# Fitting an antibody to a heavy-metal-associated domain

The target is a heavy-metal-associated domain-containing protein from Corynebacterium, or possibly one domain of it.

Target sequence: MTKNYTVNGLNSQEDADTLVAEINEVPGTQGAEIDLVTGRVSVSGEGFADDQILDAVESAGFSLLVE

Starting antibody Fv: VH: QVQLVQSGAEVKKPGSSVKVSCKASGGSARRGRIGWVRQAPGQGLEWVGSVRPLIGKTNYARKFQGRVTITADKSSNIAYMELTSLRFEDTAVYYCARGPRPPPNSDKPYGGLTFDVWGQGTTVTVSS VL: QSALTQPPSASGSPGQSVTISCTGTYNDVGLINRISWYQQHAGKVPKLMIFEVSERASGVPDRFSGSKSGNTASLTVSGLQAEDEADYYCSSSDRKKKILVFGGGTKLTVL

Modelled complex:
Amino acid sequence: MTKNYTVNGLNSQEDADTLVAEINEVPGTQGAEIDLVTGRVSVSGEGFADDQILDAVESAGFSLLVE
Amino acid sequence: QVQLVQSGAEVKKPGSSVKVSCKASGGSARRGRIGWVRQAPGQGLEWVGSVRPLIGKTNYARKFQGRVTITADKSSNIAYMELTSLRFEDTAVYYCARGPRPPPNSDKPYGGLTFDVWGQGTTVTVSS
Amino acid sequence: QSALTQPPSASGSPGQSVTISCTGTYNDVGLINRISWYQQHAGKVPKLMIFEVSERASGVPDRFSGSKSGNTASLTVSGLQAEDEADYYCSSSDRKKKILVFGGGTKLTVL
């Protein structure tokens, strides 16, 4: 399963690497791919929740775009 | 507004342990990080470690590795710091602190280990 | 022992500007990119003033500003007032290891 999120504040590969590291700490995640141009973050895995990804994004120093 | 309320002062003997609690009130402390910072009398601030309550992930200053355990109970909004094998130099005020959280849809970045809300401090005195 | 070096003291007269430096070691150039500044009045808990080098925390007057140049971050207090007399600490975090370090602190005296 893959879930997509839009993250504000990602401006460099270092930012992307930081966010991936935080997402990888969430139980059930198996990886994340980041598009720095759009801010799209695709999270792969099973059994992770949206609030855990929100927490990871905030912990990395960024914010989640929410409709 | 979230407030952090810490447990009361402790007097301990060398070689013993102390466990300080930090309760979030007026809101949830499930997300983000709770950090622990100490300040010995007349000295500067010193980071001890932190926890992410939602997932239980901890990070400790190298100086405290092996002597400190930081935990969180996300259902009660309480974090704990336990320091073992106490020495006279562990006499300090121990603060818990929480980092700022951006509003939803914020495009403003911030650092993950920056503390804008602080507990009142817990004085730990190590004395014979 | 801190990786962040601050002068032990600084002073200025009311209305003047004072700058407090925070210098990292040369072998960790990235240390200065995530600098925060805290103010602590005697007997009080620390207060976040600046984060991310130059962003003011909520409620902090614009006479407090932060900047960096090379391996040195600076806190500038303009229009110095008596209540600015306090200890000031810089701090930085390592984003990979999720560790934080404080500078040794600077006692600011208003003359």
């Amino acid at each position: 399963m893959t879930k997509n999120y839009t993250v504000n504040g990602l401006n460099s590969q270092e930012d992307a690497d930081t966010l991936v590291a935080e997402i990888n700490e969430v139980p059930g995640t198996q990886g994340a791919e980041i598009d720095l141009v759009t801010g799209r973050v695709s999270v792969s895995g099973e059994g992770f929740a949206d609030d855990q990804i929100l927490d990871a994004v905030e912990s990395a120093g960024f914010s989640l775009l929410v409709e | 507004q979230v407030q952090l309320v810490q447990s009361g002062a402790e007097v301990k003997k060398p070689g013993s342990s102390v466990k300080v609690s930090c309760k979030a009130s007026g809101g949830s402390a499930r997300r983000g990080r709770i950090g622990w910072v100490r300040q010995a009398p007349g000295q500067g601030l010193e980071w001890v470690g932190s926890v992410r309550p939602l997932i239980g992930k901890t990070n400790y200053a190298r100086k405290f590795q092996g002597r400190v355990t930081i935990t969180a109970d996300k259902s009660s909004n309480i974090a704990y710091m336990e320091l073992t094998s106490l020495r006279f130099e562990d006499t300090a005020v121990y603060y818990c602190a929480r980092g700022p959280r951006p509003p939803p849809n914020s495009d403003k970045p911030y650092g993950g280990l920056t503390f804008d809300v602080w507990g009142q401090g817990t004085t730990v005195t190590v004395s014979s | 022992q801190s990786a962040l070096t601050q002068p032990p003291s600084a002073s200025g007269s009311p209305g003047q500007s004072v700058t407090i430096s925070c210098t990292g070691t040369y072998n960790d150039v990235g240390l200065i990119n995530r600098i925060s500044w805290y103010q602590q009045h005697a007997g009080k808990v620390p207060k976040l003033m600046i984060f991310e080098v130059s962003e003011r925390a909520s409620g902090v007057p614009d006479r407090f500003s932060g900047s960096k140049s090379g391996n040195t971050a600076s806190l500038t207090v303009s229009g110095l007032q008596a209540e600015d007399e306090a200890d000031y600490y810089c701090s930085s975090s390592d984003r990979k290891k999720k560790i934080l370090v404080f500078g040794g602190g600077t006692k600011l005296t208003v003359l």

The site spans two helical stretches, Glu14 to Glu25 and Asp51 to Ala60, and neighbouring loops. All structures and binding effects here are computed predictions, not measurements.

Numbering is sequential along each chain. Binder residues carry a VH or VL label, and unlabelled residues are the target's. Each mutant is compared with the template, the best design so far.

## VH R31T/G32R/N105E

VH Arg31 packs against Leu54 and Asp55 and pairs with Glu58. VH Gly32 makes a backbone hydrogen bond to Asp55, and VH Asn105 grazes Asn8, Ser63 and Leu65. Would you expect these substitutions to help the binder engage the target?

No, they are predicted to hinder it. VH Arg32 takes over the Glu58 salt bridge, but VH Thr31 only brushes Asp55 and VH Glu105 only Asn8. Relocating the charge apparently cannot repay the lost packing and hydrogen bond.

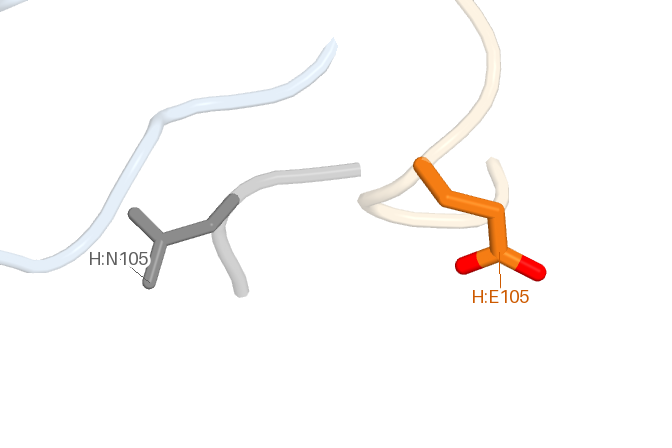
VH N105E, with the old side chain gray and the new one orange; target residues, blue in these close-ups, are too distant to appear. Each close-up shows one of several predicted models, with close polar atoms joined by dashes; the text follows the consensus of the predictions, so the two can differ.

## VH G32R/R52E, VL R34T

VH Gly32 bonds to Asp55, while VH Arg52 forms salt bridges with Glu22 and Asp55 and a hydrogen bond to Ser59. VL Arg34 has no steady contact. What's the verdict?

Very unfavourable, with much weaker predicted binding. No reliable pose emerges. A glutamate between target carboxylates would plausibly be repelled, though the other substitutions may contribute.

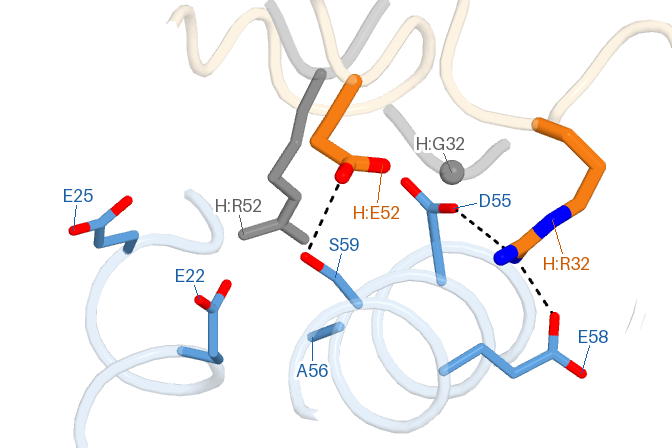
VH R52E and G32R near Glu22, Asp55, Glu58 and Ser59.

## VH R30S/T58A/Y110R

VH Arg30 grazes Asp51, VH Thr58 makes no lasting contact, and VH Tyr110 rests on Gly61, bonding backbone to backbone. Does this mutant weaken or strengthen the association?

It is predicted to do neither. VH Ser30 and VH Ala58 stay clear of the target. VH Arg110 loses the packing but keeps the hydrogen bond, which needs no particular side chain and may explain the tolerance.

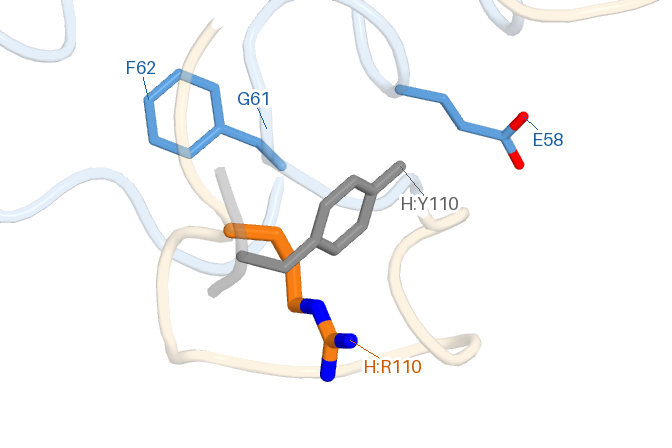
VH Y110R beside Glu58, Gly61 and Phe62.

## VH R52I/P102V

VH Arg52 links Glu22, Asp55 and Ser59, and VH Pro102 lies against Ser63. True or false: these substitutions would cost the binder some of its binding.

True, the predicted loss is large, and the binder cannot be placed with confidence. Both mutants lacking VH Arg52 fare badly, suggesting that its positive charge matters, although neither changes it alone.

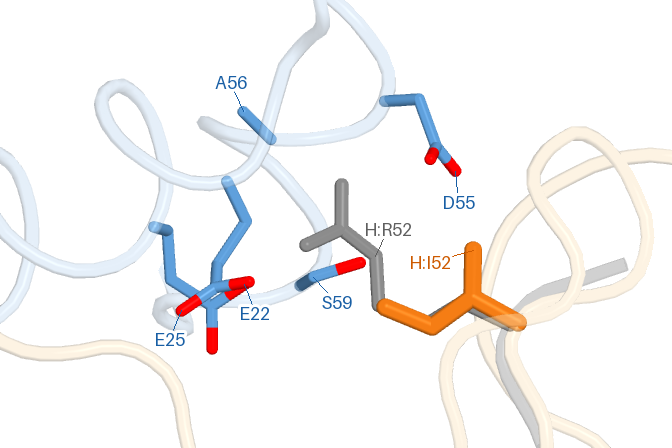
VH R52I, overlaid on the template's pose, near Glu22, Asp55 and Ser59.

## VH N105V/S106L, VL R95L

VH Asn105 touches the target lightly, and VH Ser106 makes a backbone hydrogen bond to Ser63. VL Arg95 pairs with Asp15 and both bonds to and packs against Thr18. What's the effect on binding?

Neutral, by prediction. Both new VH residues lose contact, VL Leu95 merely skims Glu22 and Ser59, and VH Tyr110 lets go of Gly61. The contacts do not explain why so little changes.

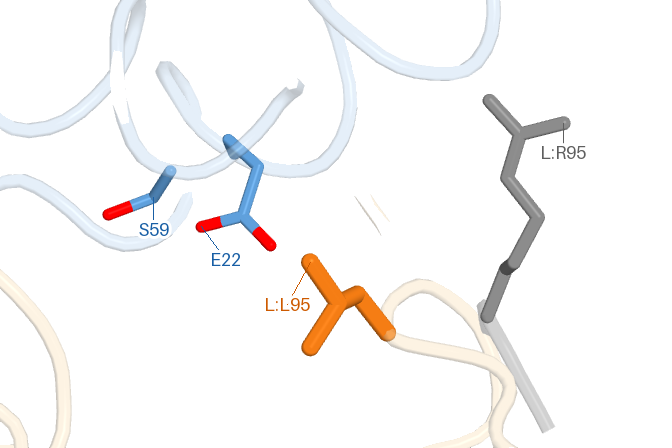
VL R95L near Glu22 and Ser59, with the template overlaid on the mutant's pose.

## VH G32A/R33Y/R101L

VH Gly32 bonds to Asp55, VH Arg33 pairs with Glu22, and VH Arg101 brushes Glu58. Would you expect this mutant to destabilise the complex?

Yes, severe destabilisation is predicted, leaving no dependable pose. Removing arginines that face acidic helices is a likely cause, and alanine may also fit poorly where glycine sat.

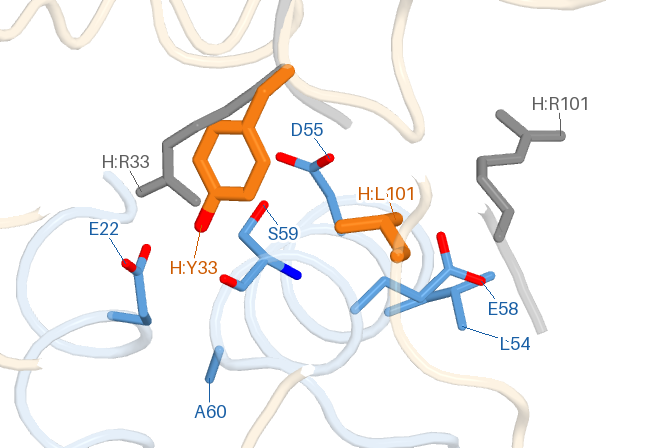
VH R101L and R33Y, overlaid on the template's pose, near Glu22, Asp55 and Glu58.

## VH K57Y/Y110R/G111R

VH Lys57 packs and pairs with Glu25, VH Tyr110 holds Gly61, and VH Gly111 has no steady partner. Would you expect these substitutions to help engagement?

Yes, the model says they should, and this mutant becomes the template. VH Tyr57 keeps the Glu25 packing without the salt bridge, and VH Arg110 keeps the backbone bond. VH Arg111 packs and pairs with Asp15, while VH Arg33 and VH Arg52 gain hydrogen bonds. The added charge at Asp15 is a plausible contributor, though untested alone.

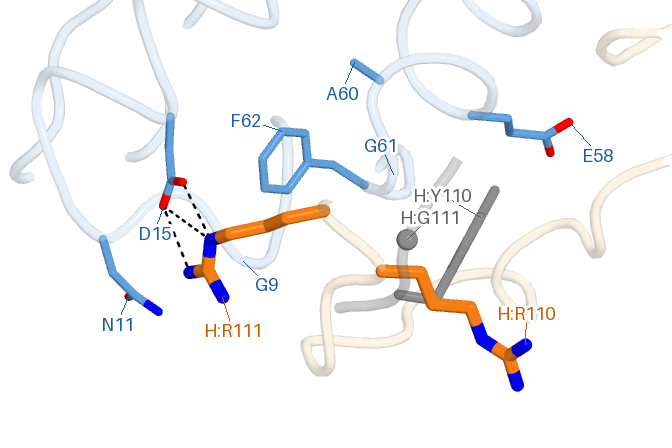
VH Y110R and G111R near Gly9, Asp15 and Gly61.

## VH Y57W/R110F/R111F

VH Tyr57 leans on Glu25, VH Arg110 bonds to Gly61, and VH Arg111 pairs with Asp15. What's the verdict?

Strongly unfavourable: predicted binding falls sharply and the pose becomes uncertain. Tyrosine served earlier at VH 110, so an aromatic ring there is a less likely culprit than the lost Asp15 salt bridge or the added bulk at VH 57 and VH 111.

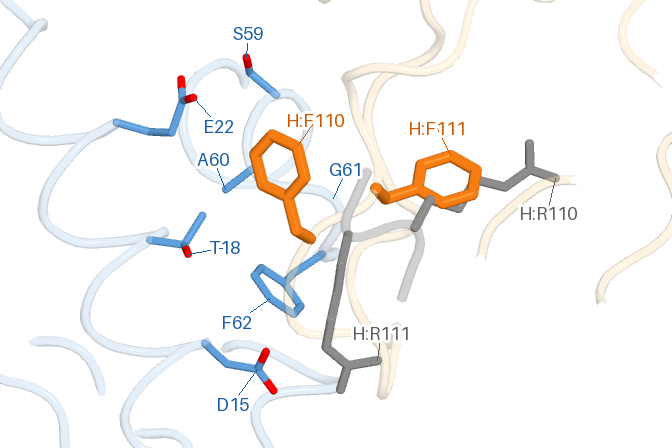
VH R111F and R110F, overlaid on the template's pose, near Asp15, Thr18 and Gly61.

## VH R31A/P102L, VL R95V

VH Arg31 holds Leu54, Asp55 and Glu58, and VH Pro102 now lies against Glu58, Gly61 and Phe62. VL Arg95 packs on Thr18 and Ala60 and bonds to the Ser59 backbone. Does this mutant weaken or strengthen the association?

It weakens the modelled association. VH Ala31 scarcely reaches Asp55 and Glu58, VH Leu102 keeps Gly61 and Phe62, and VL Val95 keeps only Thr18. An earlier mutant tolerated losing VL Arg95, so suspicion leans toward VH R31A.

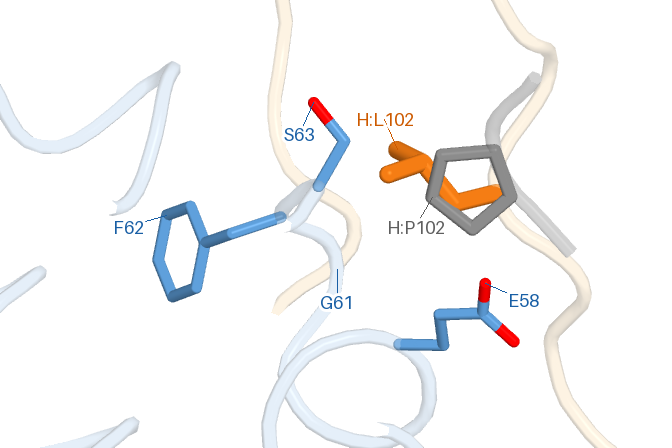
VH P102L beside Glu58, Gly61, Phe62 and Ser63.

## VH P100M, VL R34H/A57P

VH Pro100 and VL Ala57 make no steady contact, while VL Arg34 now pairs with Glu14. True or false: these substitutions would cost the binder some of its binding.

False; it gains predicted binding and becomes the template. None of the new residues holds the target, and the Glu14 salt bridge disappears, as do hydrogen bonds to Ser59 and Leu64. VH Arg52 adds packing against Ser59, but the contacts leave the gain largely unexplained.

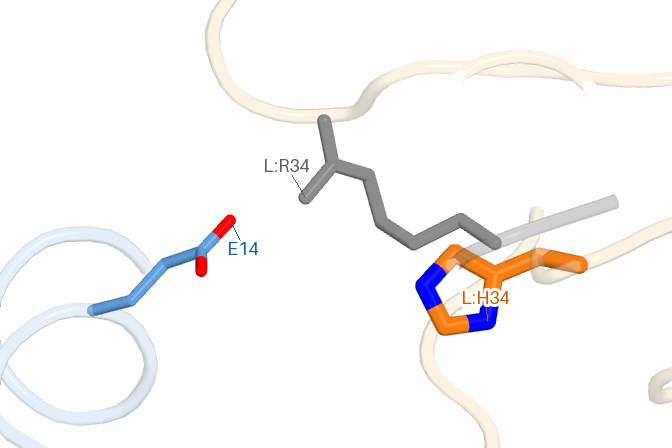
VL R34H with Glu14.

## VH T58A, VL L31R

Neither VH Thr58 nor VL Leu31 has a lasting partner on the target. What's the effect on binding?

Neutral, as computed. The replacements also stay out of contact, suggesting that extra positive charge does little without an acid in reach.

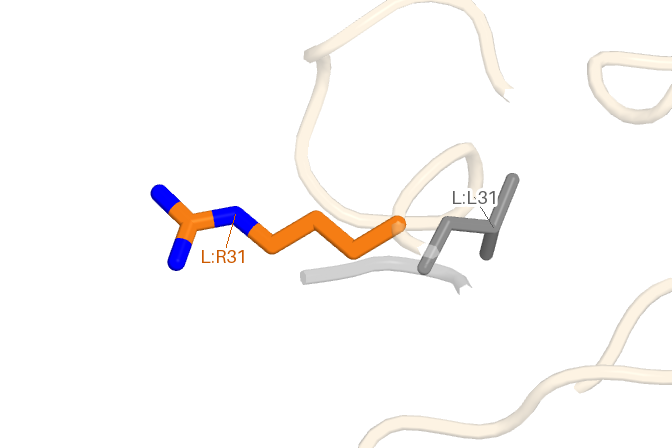
VL L31R, with no target residue near enough to draw.

## VH R30S/D107P, VL L31R

VH Arg30 grazes Asp51, VH Asp107 brushes Asn8 and Gly9, and VL Leu31 is out of contact. Would you expect this mutant to destabilise the complex?

Yes, the complex is predicted to be less stable. VH Ser30 loses Asp51, VL Arg31 finds no partner, and VH Pro107 keeps the same faint contacts. The other two substitutions appeared in neutral mutants, so the proline may be constraining its loop unhelpfully.

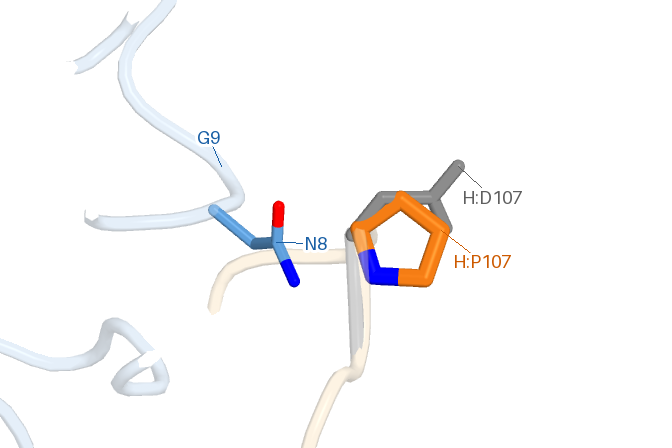
VH D107P beside Asn8 and Gly9.

## VH P53M/T58A

VH Pro53, next to VH Arg52, has no steady contact, and neither does VH Thr58. Would you expect these substitutions to help engagement?

Yes, they are predicted to help, and this mutant becomes the template. Neither new residue settles against the target, but VH Arg111 gains a hydrogen bond to the Gly9 backbone. VH T58A appeared in two neutral mutants, which hints at an indirect effect of replacing the proline.

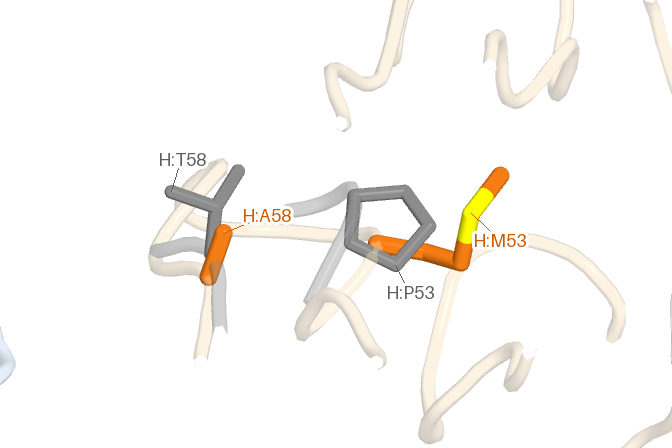
VH P53M and T58A, with no target residue near enough to draw.

## VH R30W/R33S/S106G

VH Arg30 now pairs with Asp51. VH Arg33 pairs with Glu22 and bonds to the Ser59 backbone, and VH Ser106 makes a backbone bond to Ser63. What's the verdict?

Very unfavourable, with far weaker computed binding. VH Gly106 keeps its bond, but VH Trp30 and VH Ser33 lose contact. VH Arg30 has been replaced before without harm, whereas both mutants lacking VH Arg33 suffer heavily, making that loss the likelier cause.

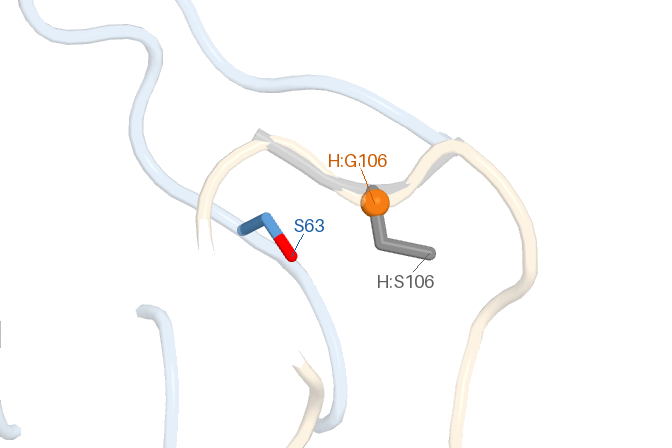
VH S106G beside Ser63.

## VH R31F/N105L, VL R95E

VH Arg31 holds Leu54, Asp55 and Glu58, and VH Asn105 makes a backbone bond to Asn8. VL Arg95 pairs with Glu14 and Asp15 and rests on Thr18. Does this mutant weaken or strengthen the association?

It weakens the predicted association. VH Phe31 loses contact, VH Leu105 packs against Leu65, and VL Glu95 keeps only Thr18. VH Arg30 swings from Asp51 to Leu54 and Glu58, and VH Gly32 releases Asp55. Losing arginines beside acidic residues probably outweighs the new packing.

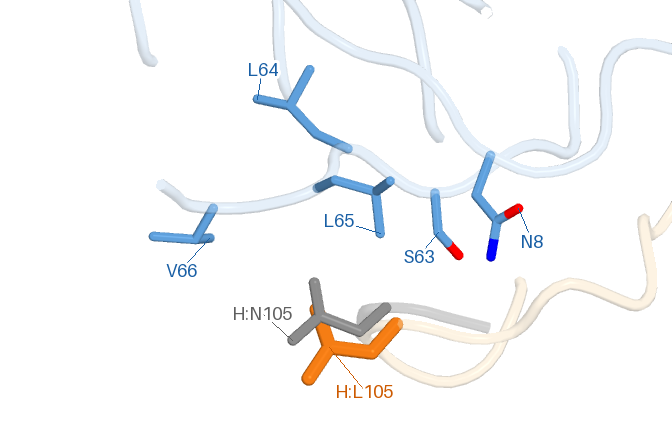
VH N105L near Asn8, Ser63, Leu64 and Leu65.

## What this target wants from a binder

The best design carries VH P53M/K57Y/T58A/P100M/Y110R/G111R and VL R34H/A57P. Its predicted binding is far better than the starting design's, and its interface is modelled with confidence.

Final sequence: VH: QVQLVQSGAEVKKPGSSVKVSCKASGGSARRGRIGWVRQAPGQGLEWVGSVRMLIGYANYARKFQGRVTITADKSSNIAYMELTSLRFEDTAVYYCARGMRPPPNSDKPRRGLTFDVWGQGTTVTVSS VL: QSALTQPPSASGSPGQSVTISCTGTYNDVGLINHISWYQQHAGKVPKLMIFEVSERPSGVPDRFSGSKSGNTASLTVSGLQAEDEADYYCSSSDRKKKILVFGGGTKLTVL

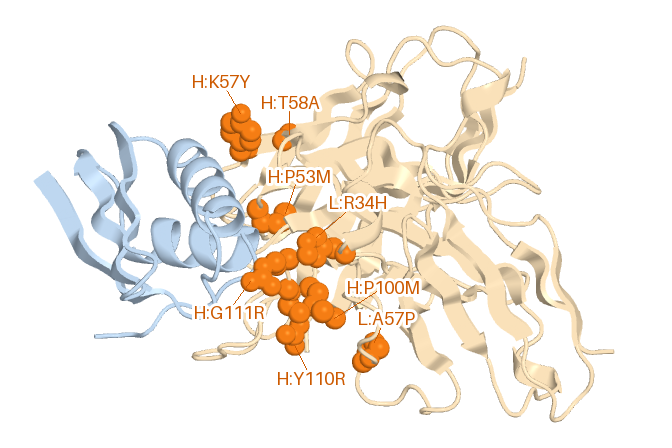
The final complex, with the target pale blue, the binder pale orange and side chains that differ from the start as orange spheres.

The predictions favor long, positive side chains that reach the target's acids: VH Arg52 at Glu22, Glu25 and Asp55, VH Arg33 at Glu22, VH Arg31 at Glu58, and VH Arg111 at Asp15. Every mutant that removes one of these fares worse, although always with other substitutions present. VH Arg30, VH Arg101, VL Arg95 and VL Lys98 add further salt bridges.

Around these charges, the favored design keeps VH Gly32 against Asp55, packs VH Leu54, VH Ile55 and VH Tyr57 along the helices, and lays VH Pro102 and VH Pro109 against Phe62. VH 105, VH 106 and VH 110 bond through backbone and appear more tolerant, and substitutions outside the contact surface can help too.

The predictions argue against trading the central arginines for acidic, small or hydrophobic residues, against enlarging VH Gly32, and possibly against proline at VH 107. They show no benefit from an added arginine that reaches no partner.